Client: The target is the head decoration protein from Eubacteriales.

Target sequence: MKVEKGKLIKESLNILASEKFTAFTYTVPASKGEMVEGRKIVKAGTILPENDATAKGVLLDDVDVTNGDNLGALIEQGFILKDRLPIAPATEAITALKQITFK

Starting nanobody, numbered sequentially along the chain: QVQLVESGGGLVQAGGSLRLSCAASGSTISDYFVGWYRQAPGKQRELVAAIDSRGRTDYADSVKGRFTLSRDNAKNTVYLQMNSLKPEDTAVYYCNVWSGRAYWGQGTQVTVSS

This is the structural model for those sequences.
């Protein structure tokens, strides 16, 4: 995610290959977070709920879960740059995410 | 490029209401994910309400039932109606549009006093 100067310290990588996508809201579990500079963060591009046949979408933006589960957005349809994801999508996840084209 | 301008913030007593507006220019936002985020001092930004590209809305548990997001496509504007406000709702509120990249407004301060 990129924010106007002075609002946020870090910039997320843009994982979208095009402007057209759809997304839905999702409660991001704190158990999926990793520590980044003193905060527990689930990174943009994480496949949720799991990187497997249960996949429902790809996390659009970093979600801070330091204080517990938090609301995020999952991409469900669109074009995604797979080389920019924090973990490569599993074959089963690609199959489950029928409306996403991984480029 | 998309420009976003939030308005409607201010000082309000607990139990009161405010209506935030996010007016977009430079591009139509009707088909994009639009989110309202808030950031309190010393805290991380959190998504509190969103409308997806299909027009479906959802809310964080902390605001569900009190906040209502709506969109006026003719005015290229998204609204956040905030009712039953609590001191813990005090924050800078930002609207955000995802159109190939993130676009953010400047933020509008909401202060809820007890």
């Amino acid at each position: 995610m990129k924010v106007e100067k002075g609002k946020l310290i870090k910039e997320s990588l843009n994982i979208l290959a095009s402007e057209k996508f759809t997304a839905f809201t999702y409660t991001v579990p704190a158990s999926k977070g990793e520590m980044v500079e003193g905060r527990k963060i689930v990174k943009a591009g994480t496949i949720l709920p799991e990187n497997d046949a249960t996949a429902k979408g790809v996390l659009l933006d970093d979600v801070d879960v330091t204080n517990g589960d938090n609301l995020g957005a999952l991409i469900e349809q669109g074009f995604i740059l797979k080389d920019r994801l924090p973990i490569a999508p599993a074959t089963e996840a690609i199959t489950a995410l029928k409306q996403i084209t991984f480029k | 490029q998309v420009q976003l301008v939030e308005s409607g913030g201010g000082l309000v007593q607990a139990g009161g209401s405010l209506r935030l507006s996010c007016a977009a220019s430079g591009s139509t936002i009707s088909d994009y994910f639009v989110g309202w985020y808030r950031q309190a001092p010393g805290k991380q930004r959190e998504l509190v309400a969103a409308i997806d590209s299909r027009g479906r809305t959802d809310y964080a548990d902390s605001v569900k039932g009190r906040f209502t997001l709506s969109r006026d496509n003719a005015k290229n504007t998204v609204y956040l109606q905030m009712n039953s406000l609590k001191p813990e709702d005090t924050a800078v509120y930002y609207c955000n549009v995802w159109s190939g990249r993130a676009y953010w407004g400047q933020g509008t301060q909401v202060t809820v006093s007890s």

Consultant: All structures and binding effects discussed here are computed, with none measured.

Client: The first trial is F33L, in the binder's CDR1. What happens?

Consultant: It is inferior by the score to the starting design, our reference. Phe33 rests against target Phe21, Ala23, Leu60 and Ala73, while the leucine variant has no reliable predicted placement. Leucine is also hydrophobic, but may be too small to cover this patch.

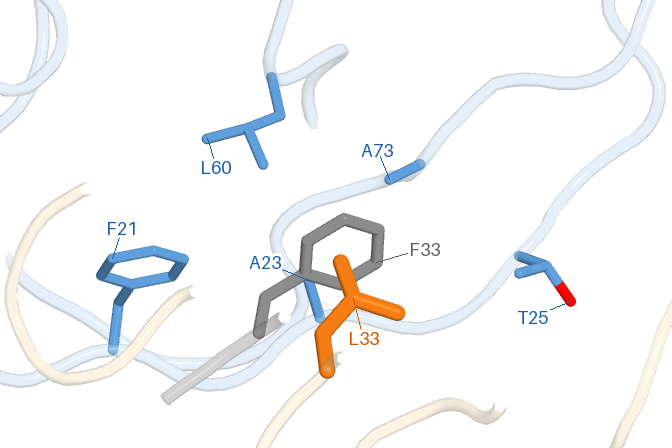
F33L beside target Phe21, Ala23, Leu60 and Ala73, with the old side chain gray, the new one orange and the target's residues blue. In every panel, a dashed line is a polar contact in that particular model; the discussion ignores those that don't recur across predictions.

Client: What about S53M, in CDR2?

Consultant: The score is about level, so the reference stays. Ser53 touches target Thr22, and the longer methionine reaches Phe21 too. Binder Ser99 also gains a hydrogen bond to target Glu19, but these additions bring no clear advantage.

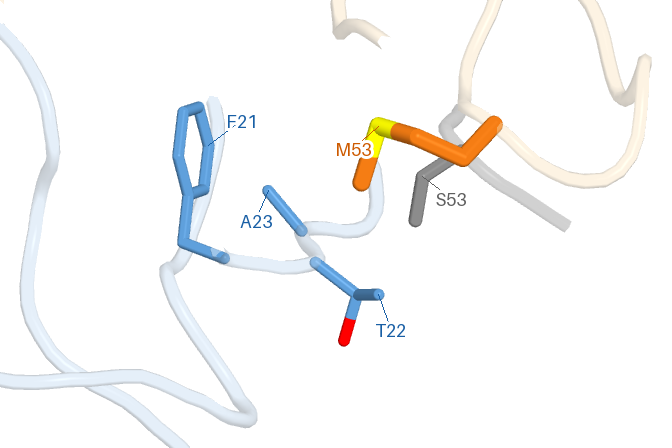
S53M with target Phe21, Thr22 and Ala23.

Client: And F33K?

Consultant: That is expected to hurt, and it yields no dependable complex. Lysine puts a charge where the ring meets nonpolar target side chains. Together with the leucine result, this suggests the patch prefers a broad aromatic face.

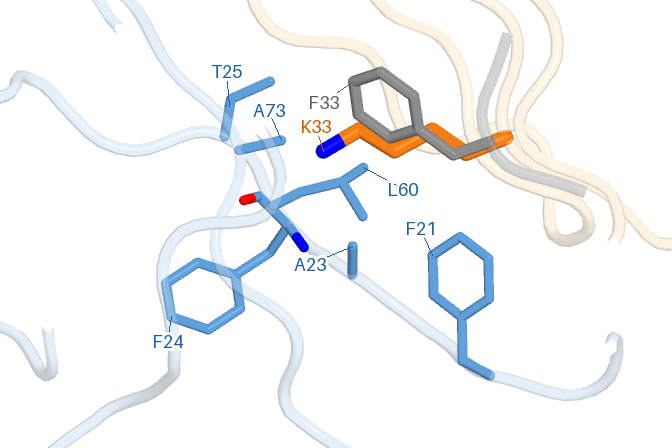
F33K laid onto the earlier design's pose, near target Phe21, Ala23, Leu60 and Ala73.

Client: How does S53K+R56M+G100K fare, spanning CDR2 and CDR3?

Consultant: It is inferior by the score, with an uncertain binding arrangement. In the reference, Ser53 touches target Thr22, Arg56 forms a salt bridge with Glu76, and Gly100 grazes Asn14, Leu16, Ser18 and Glu19. Methionine cannot make that bridge, and the lysines add bulk and charge, but their effects cannot be separated.

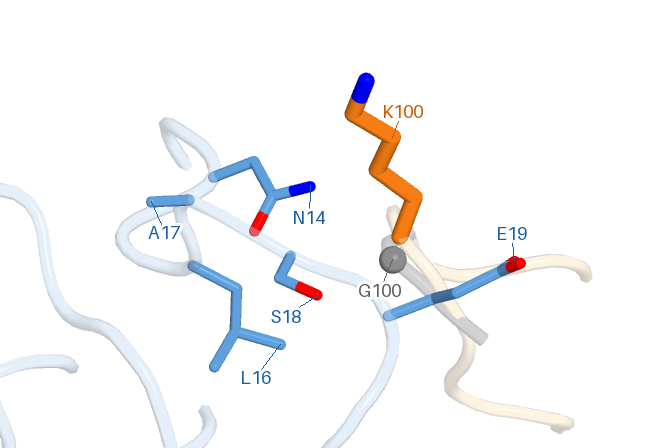
G100K with target Asn14, Leu16, Ser18 and Glu19.

Client: What does A50Y+R54K+D58Y do in CDR2?

Consultant: The combination is expected to hurt and cannot be placed with confidence. Binder Ala50 and Asp58 both lie by target Thr25, with Asp58 hydrogen-bonding to it, while Arg54 pairs with Glu76. Lysine keeps the positive charge, but two tyrosines might crowd Thr25. No single change can be blamed.

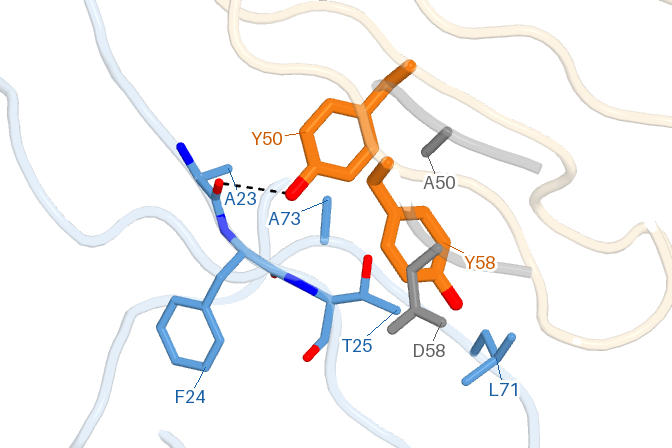
A50Y and D58Y near target Ala23, Phe24, Thr25 and Leu71.

Client: And Y59I, further along CDR2?

Consultant: By the score it is inferior, and its position on the target becomes uncertain. Tyr59 only brushes target Leu71, so the contacts do not explain why a branched aliphatic side chain does less well than the ring.

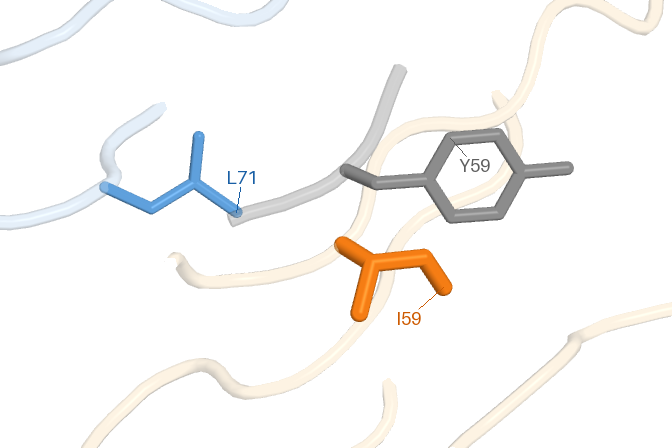
Y59I beside target Leu71.

Client: What comes of D31E, in CDR1?

Consultant: It is superior by the score and becomes the reference. Both aspartate and glutamate form a salt bridge with target Lys20. Glutamate's extra methylene may let the charges meet more comfortably, though the contact itself is the same.

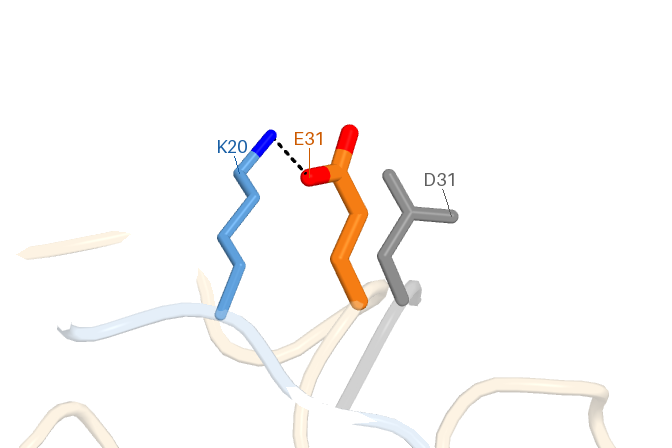
D31E beside target Lys20.

Client: With Glu31 in place, what about R54Q?

Consultant: It is expected to make little difference and is not kept. Binder Arg54 lies against target Thr22 and pairs with Glu76. Neutral glutamine retains only the Thr22 contact, so that salt bridge appears dispensable.

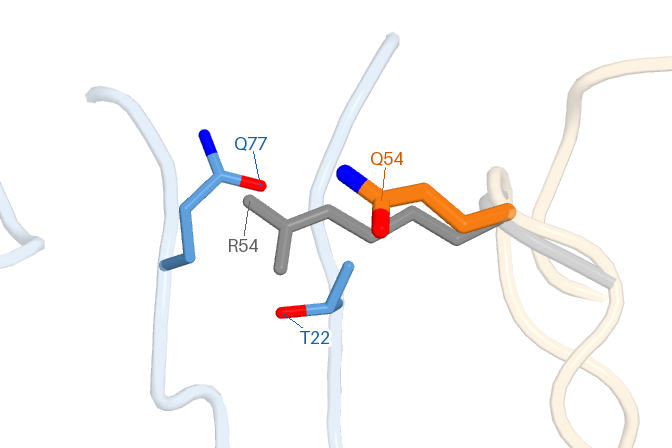
R54Q near target Thr22 and Gln77, with the old binder laid onto the new pose.

Client: How about A50P+S53P+R101M, in CDR2 and CDR3?

Consultant: It is far inferior by the score, leaving no trustworthy pose. In this reference, Ser53 hydrogen-bonds to the backbone of target Phe21, while Ala50 and Arg101 only skim Thr25 and Asn14, respectively. Proline lacks serine's hydroxyl and restricts the backbone, so two prolines could distort CDR2, though the methionine may also contribute.

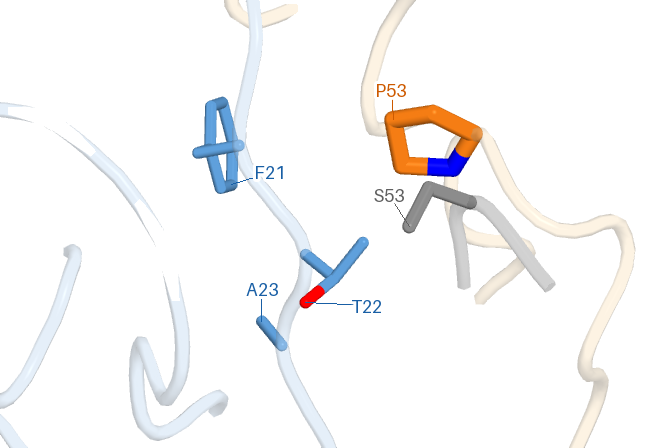
S53P with target Phe21, Thr22 and Ala23.

Client: What does D58N do?

Consultant: Expect it to hurt. Binder Asp58 sits against target Thr25 and hydrogen-bonds to it, whereas the asparagine variant has no convincing placement. The two side chains are similar in size, which suggests that the carboxylate's charge or its pair of acceptor oxygens matters.

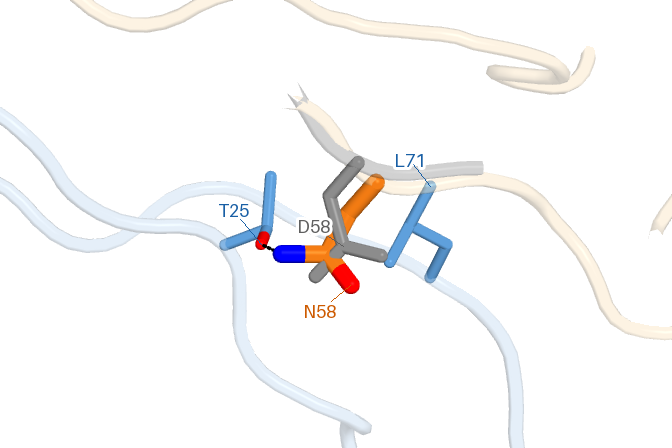
D58N near target Thr25 and Leu71.

Client: And A50H+D52F+G100R, across CDR2 and CDR3?

Consultant: This set is expected to hurt greatly, and no reliable complex emerges. Beforehand, Ala50 lightly touches target Thr25, Asp52 lightly touches Ala23, and Gly100 hydrogen-bonds through its backbone to Asn14. All three replacements are much larger, so crowding is plausible, but where is unclear.

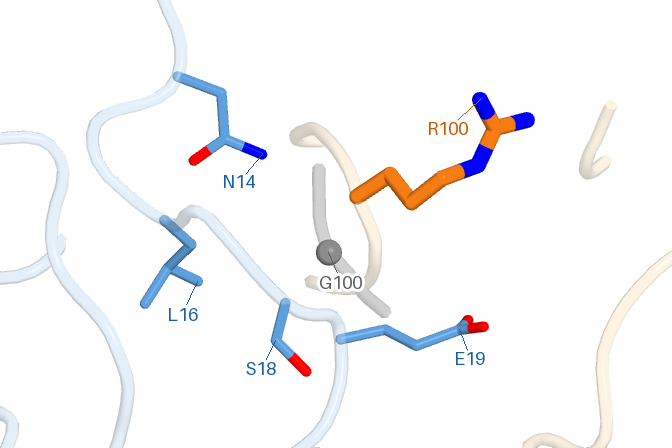
G100R with target Asn14, Leu16, Ser18 and Glu19.

Client: What about D52N+R54Q+G100L, in the same two loops?

Consultant: It is far superior by the score, and all three changes enter the reference. Where Asp52 only grazed target Ala23, Asn52 hydrogen-bonds to its backbone, perhaps because an amide can donate as well as accept. Leu100 keeps the backbone bond to Asn14 and adds packing against Leu16, Ser18 and Glu19.

Gln54 just brushes Thr22, and both it and binder Arg56 now lack a salt bridge to Glu76. Framework Gln44 gains a backbone hydrogen bond to target Asn67. R54Q alone was neutral, which points toward the other two changes without dividing the credit.

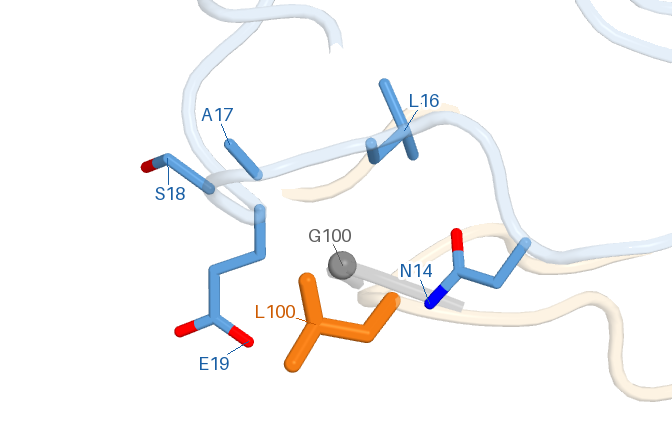
G100L with target Asn14, Leu16, Ser18 and Glu19.

Client: From there, how does S53Y+Y59Q+L100Y compare?

Consultant: It is inferior by the score. Tyr53 trades serine's hydrogen bond to target Phe21 for packing against Lys20, Phe21 and Thr22. Gln59 forms a backbone hydrogen bond to Thr25, where Tyr59 had no steady contact. Tyr100 keeps Asn14, Ser18 and Glu19 but loses Leu16.

Binder Tyr32 and Gln44 also lose hydrogen bonds to target Glu19 and Asn67, respectively. The losses seem to outweigh the gains, although no change is isolated.

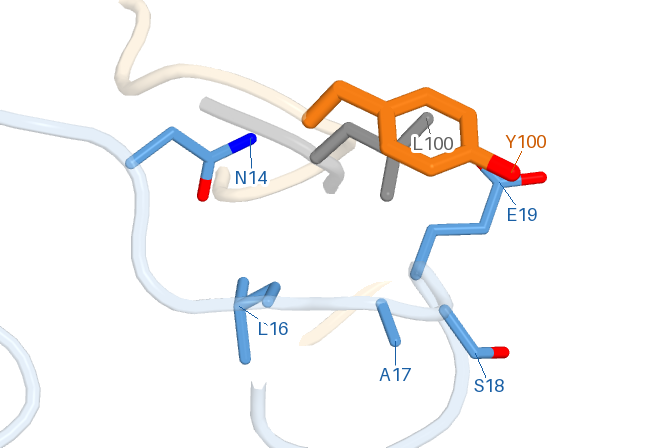
L100Y with target Asn14, Leu16, Ser18 and Glu19.

Client: What happens with W98N, in CDR3?

Consultant: It is expected to hurt severely, and the pose becomes uncertain. Trp98 spans target Leu16, Phe21, Leu60 and Asp61. A small polar amide probably cannot cover this largely hydrophobic surface as the indole does.

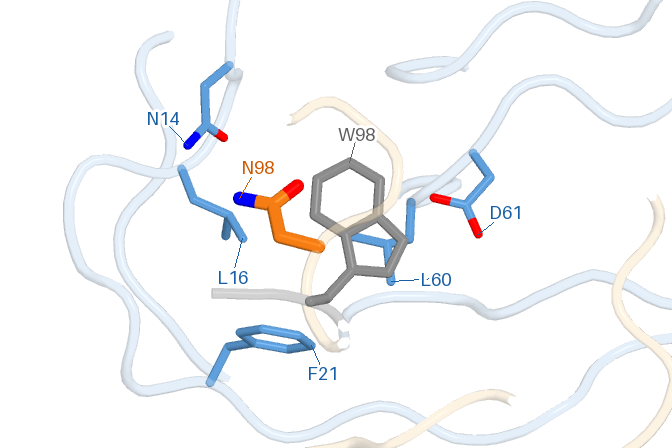
W98N with target Leu16, Phe21, Leu60 and Asp61.

Client: And F33V+D58W+L100Y, one change in each CDR?

Consultant: By the score it is far inferior, with no dependable placement. Valine removes the ring lying on target Phe21, Ala23 and Ala73. Tryptophan replaces the aspartate bonded to Thr25's backbone, and tyrosine replaces the leucine against Leu16. Earlier single changes at binder positions 33 and 58 were unfavorable, so several causes are possible.

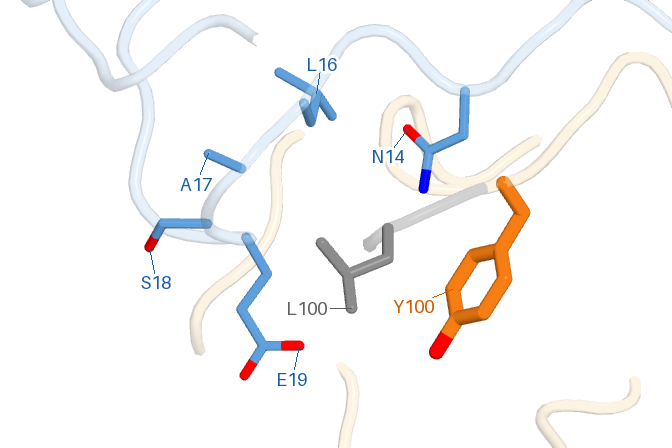
L100Y laid onto the earlier design's pose, near target Asn14, Leu16, Ser18 and Glu19.

Client: What does L100G do by itself?

Consultant: Returning to glycine is expected to hurt greatly. The backbone bond to target Asn14 survives, but the packing against Leu16, Ser18 and Glu19 goes, as does binder Gln44's backbone bond to Asn67. This isolates the leucine side chain as a major contributor, probably because it fills space that glycine leaves empty.

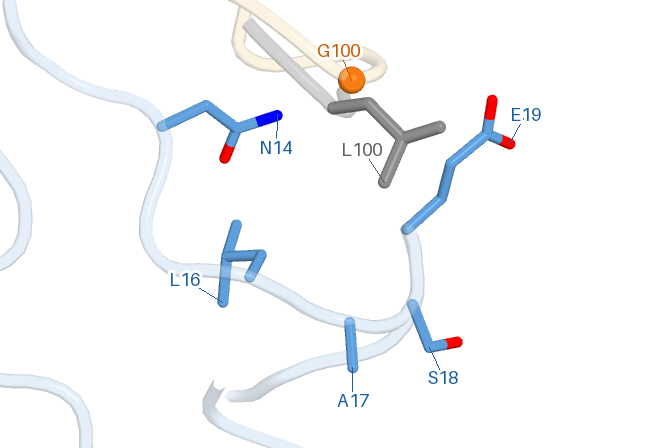
L100G with target Asn14, Leu16, Ser18 and Glu19.

Client: How about Y32L, in CDR1?

Consultant: It is roughly equal by the score, so Tyr32 stays. Tyrosine lies against target Glu19 and hydrogen-bonds to it, while leucine makes no lasting contact. New hydrogen bonds from binder Ser53 to target Thr22 and from Ser99 to Glu19 may compensate.

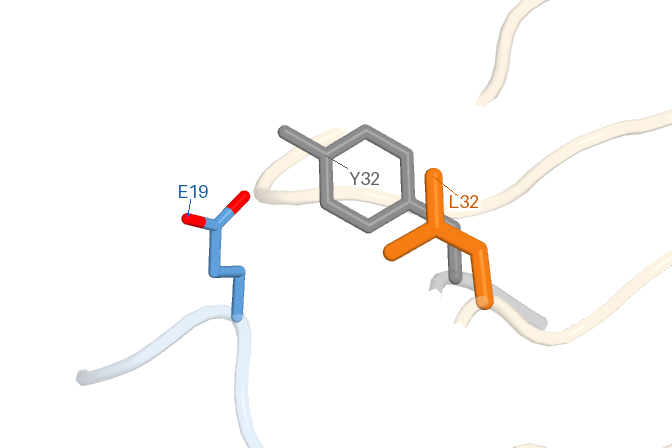
Y32L beside target Glu19.

Client: What about T57I, in CDR2?

Consultant: It is expected to help, and Ile57 joins the reference. Neither threonine nor isoleucine steadily touches the target, and binder Trp98 even loses its contact with target Phe21. The contacts therefore do not explain the gain, and an effect on CDR2's shape is only a guess.

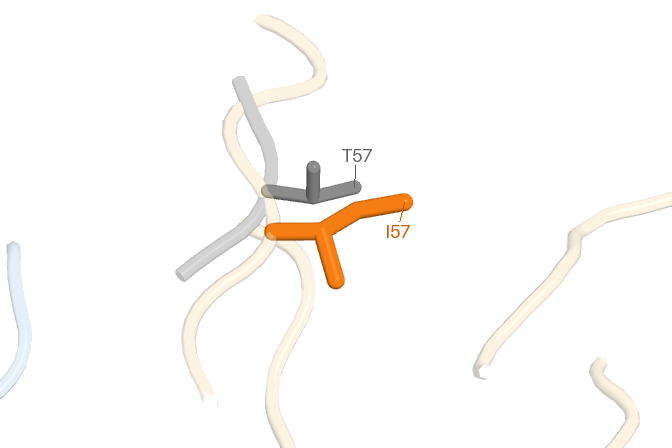
T57I, with no target residue close enough to be drawn.

Client: And R56Y, next to it?

Consultant: That is far inferior by the score, so Arg56 stays. Arginine only grazes target Phe24, while tyrosine settles against it. The contacts leave the drop unexplained, but an added aromatic contact evidently need not improve predicted binding.

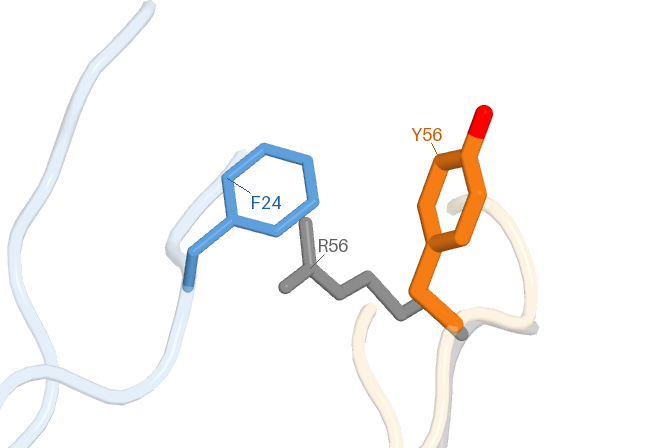
R56Y beside target Phe24.

Client: Which design is best overall?

Consultant: The one carrying D31E+D52N+R54Q+T57I+G100L. It is far superior to the start by the score, and its interface is predicted with confidence.

Final sequence: QVQLVESGGGLVQAGGSLRLSCAASGSTISEYFVGWYRQAPGKQRELVAAINSQGRIDYADSVKGRFTLSRDNAKNTVYLQMNSLKPEDTAVYYCNVWSLRAYWGQGTQVTVSS

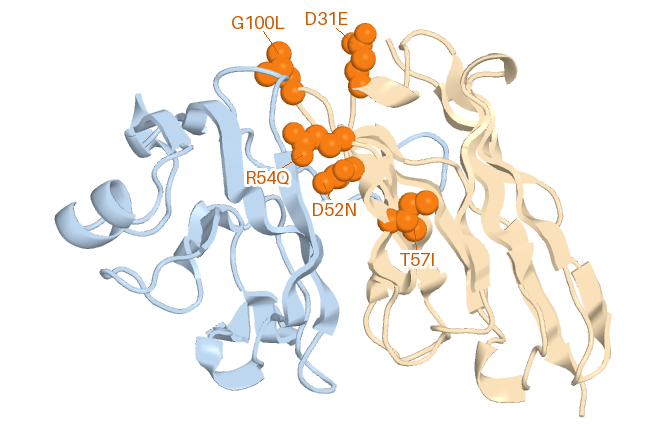
The whole final complex, with the target pale blue, the binder pale orange and the side chains that differ from the start as orange spheres.

Client: So what does this target want from a binder?

Consultant: The predictions favor three hydrophobic anchors: Phe33 on target Phe21, Ala23 and Ala73; Trp98 on Leu16, Leu60 and Asp61; and Leu100 on Leu16, Ser18 and Glu19.

They also favor compact polar side chains in CDR2, with Asn52 and Ser53 bonding to the backbone of target Ala23 and Phe21, and Asp58 to Thr25. Asn52 was never tested alone, and position 53 tolerates methionine. Glu31 and Ile57 are preferred, although neither makes a notable contact in the final model.

The framework contributes too, with Gln44 and Arg45 along the target's Asp64 to Asn70 stretch and Leu47 on Leu71 and Gly72, though none was varied. Tyr32's bond to target Glu19 and the salt bridges to Glu76 appear dispensable.

The predictions argue against shrinking the anchors, putting lysine at binder position 33, replacing Asp58, or introducing Tyr56 or Ile59. Prolines and multiple bulky additions in CDR2 also look unfavorable, though that evidence comes only from combined changes.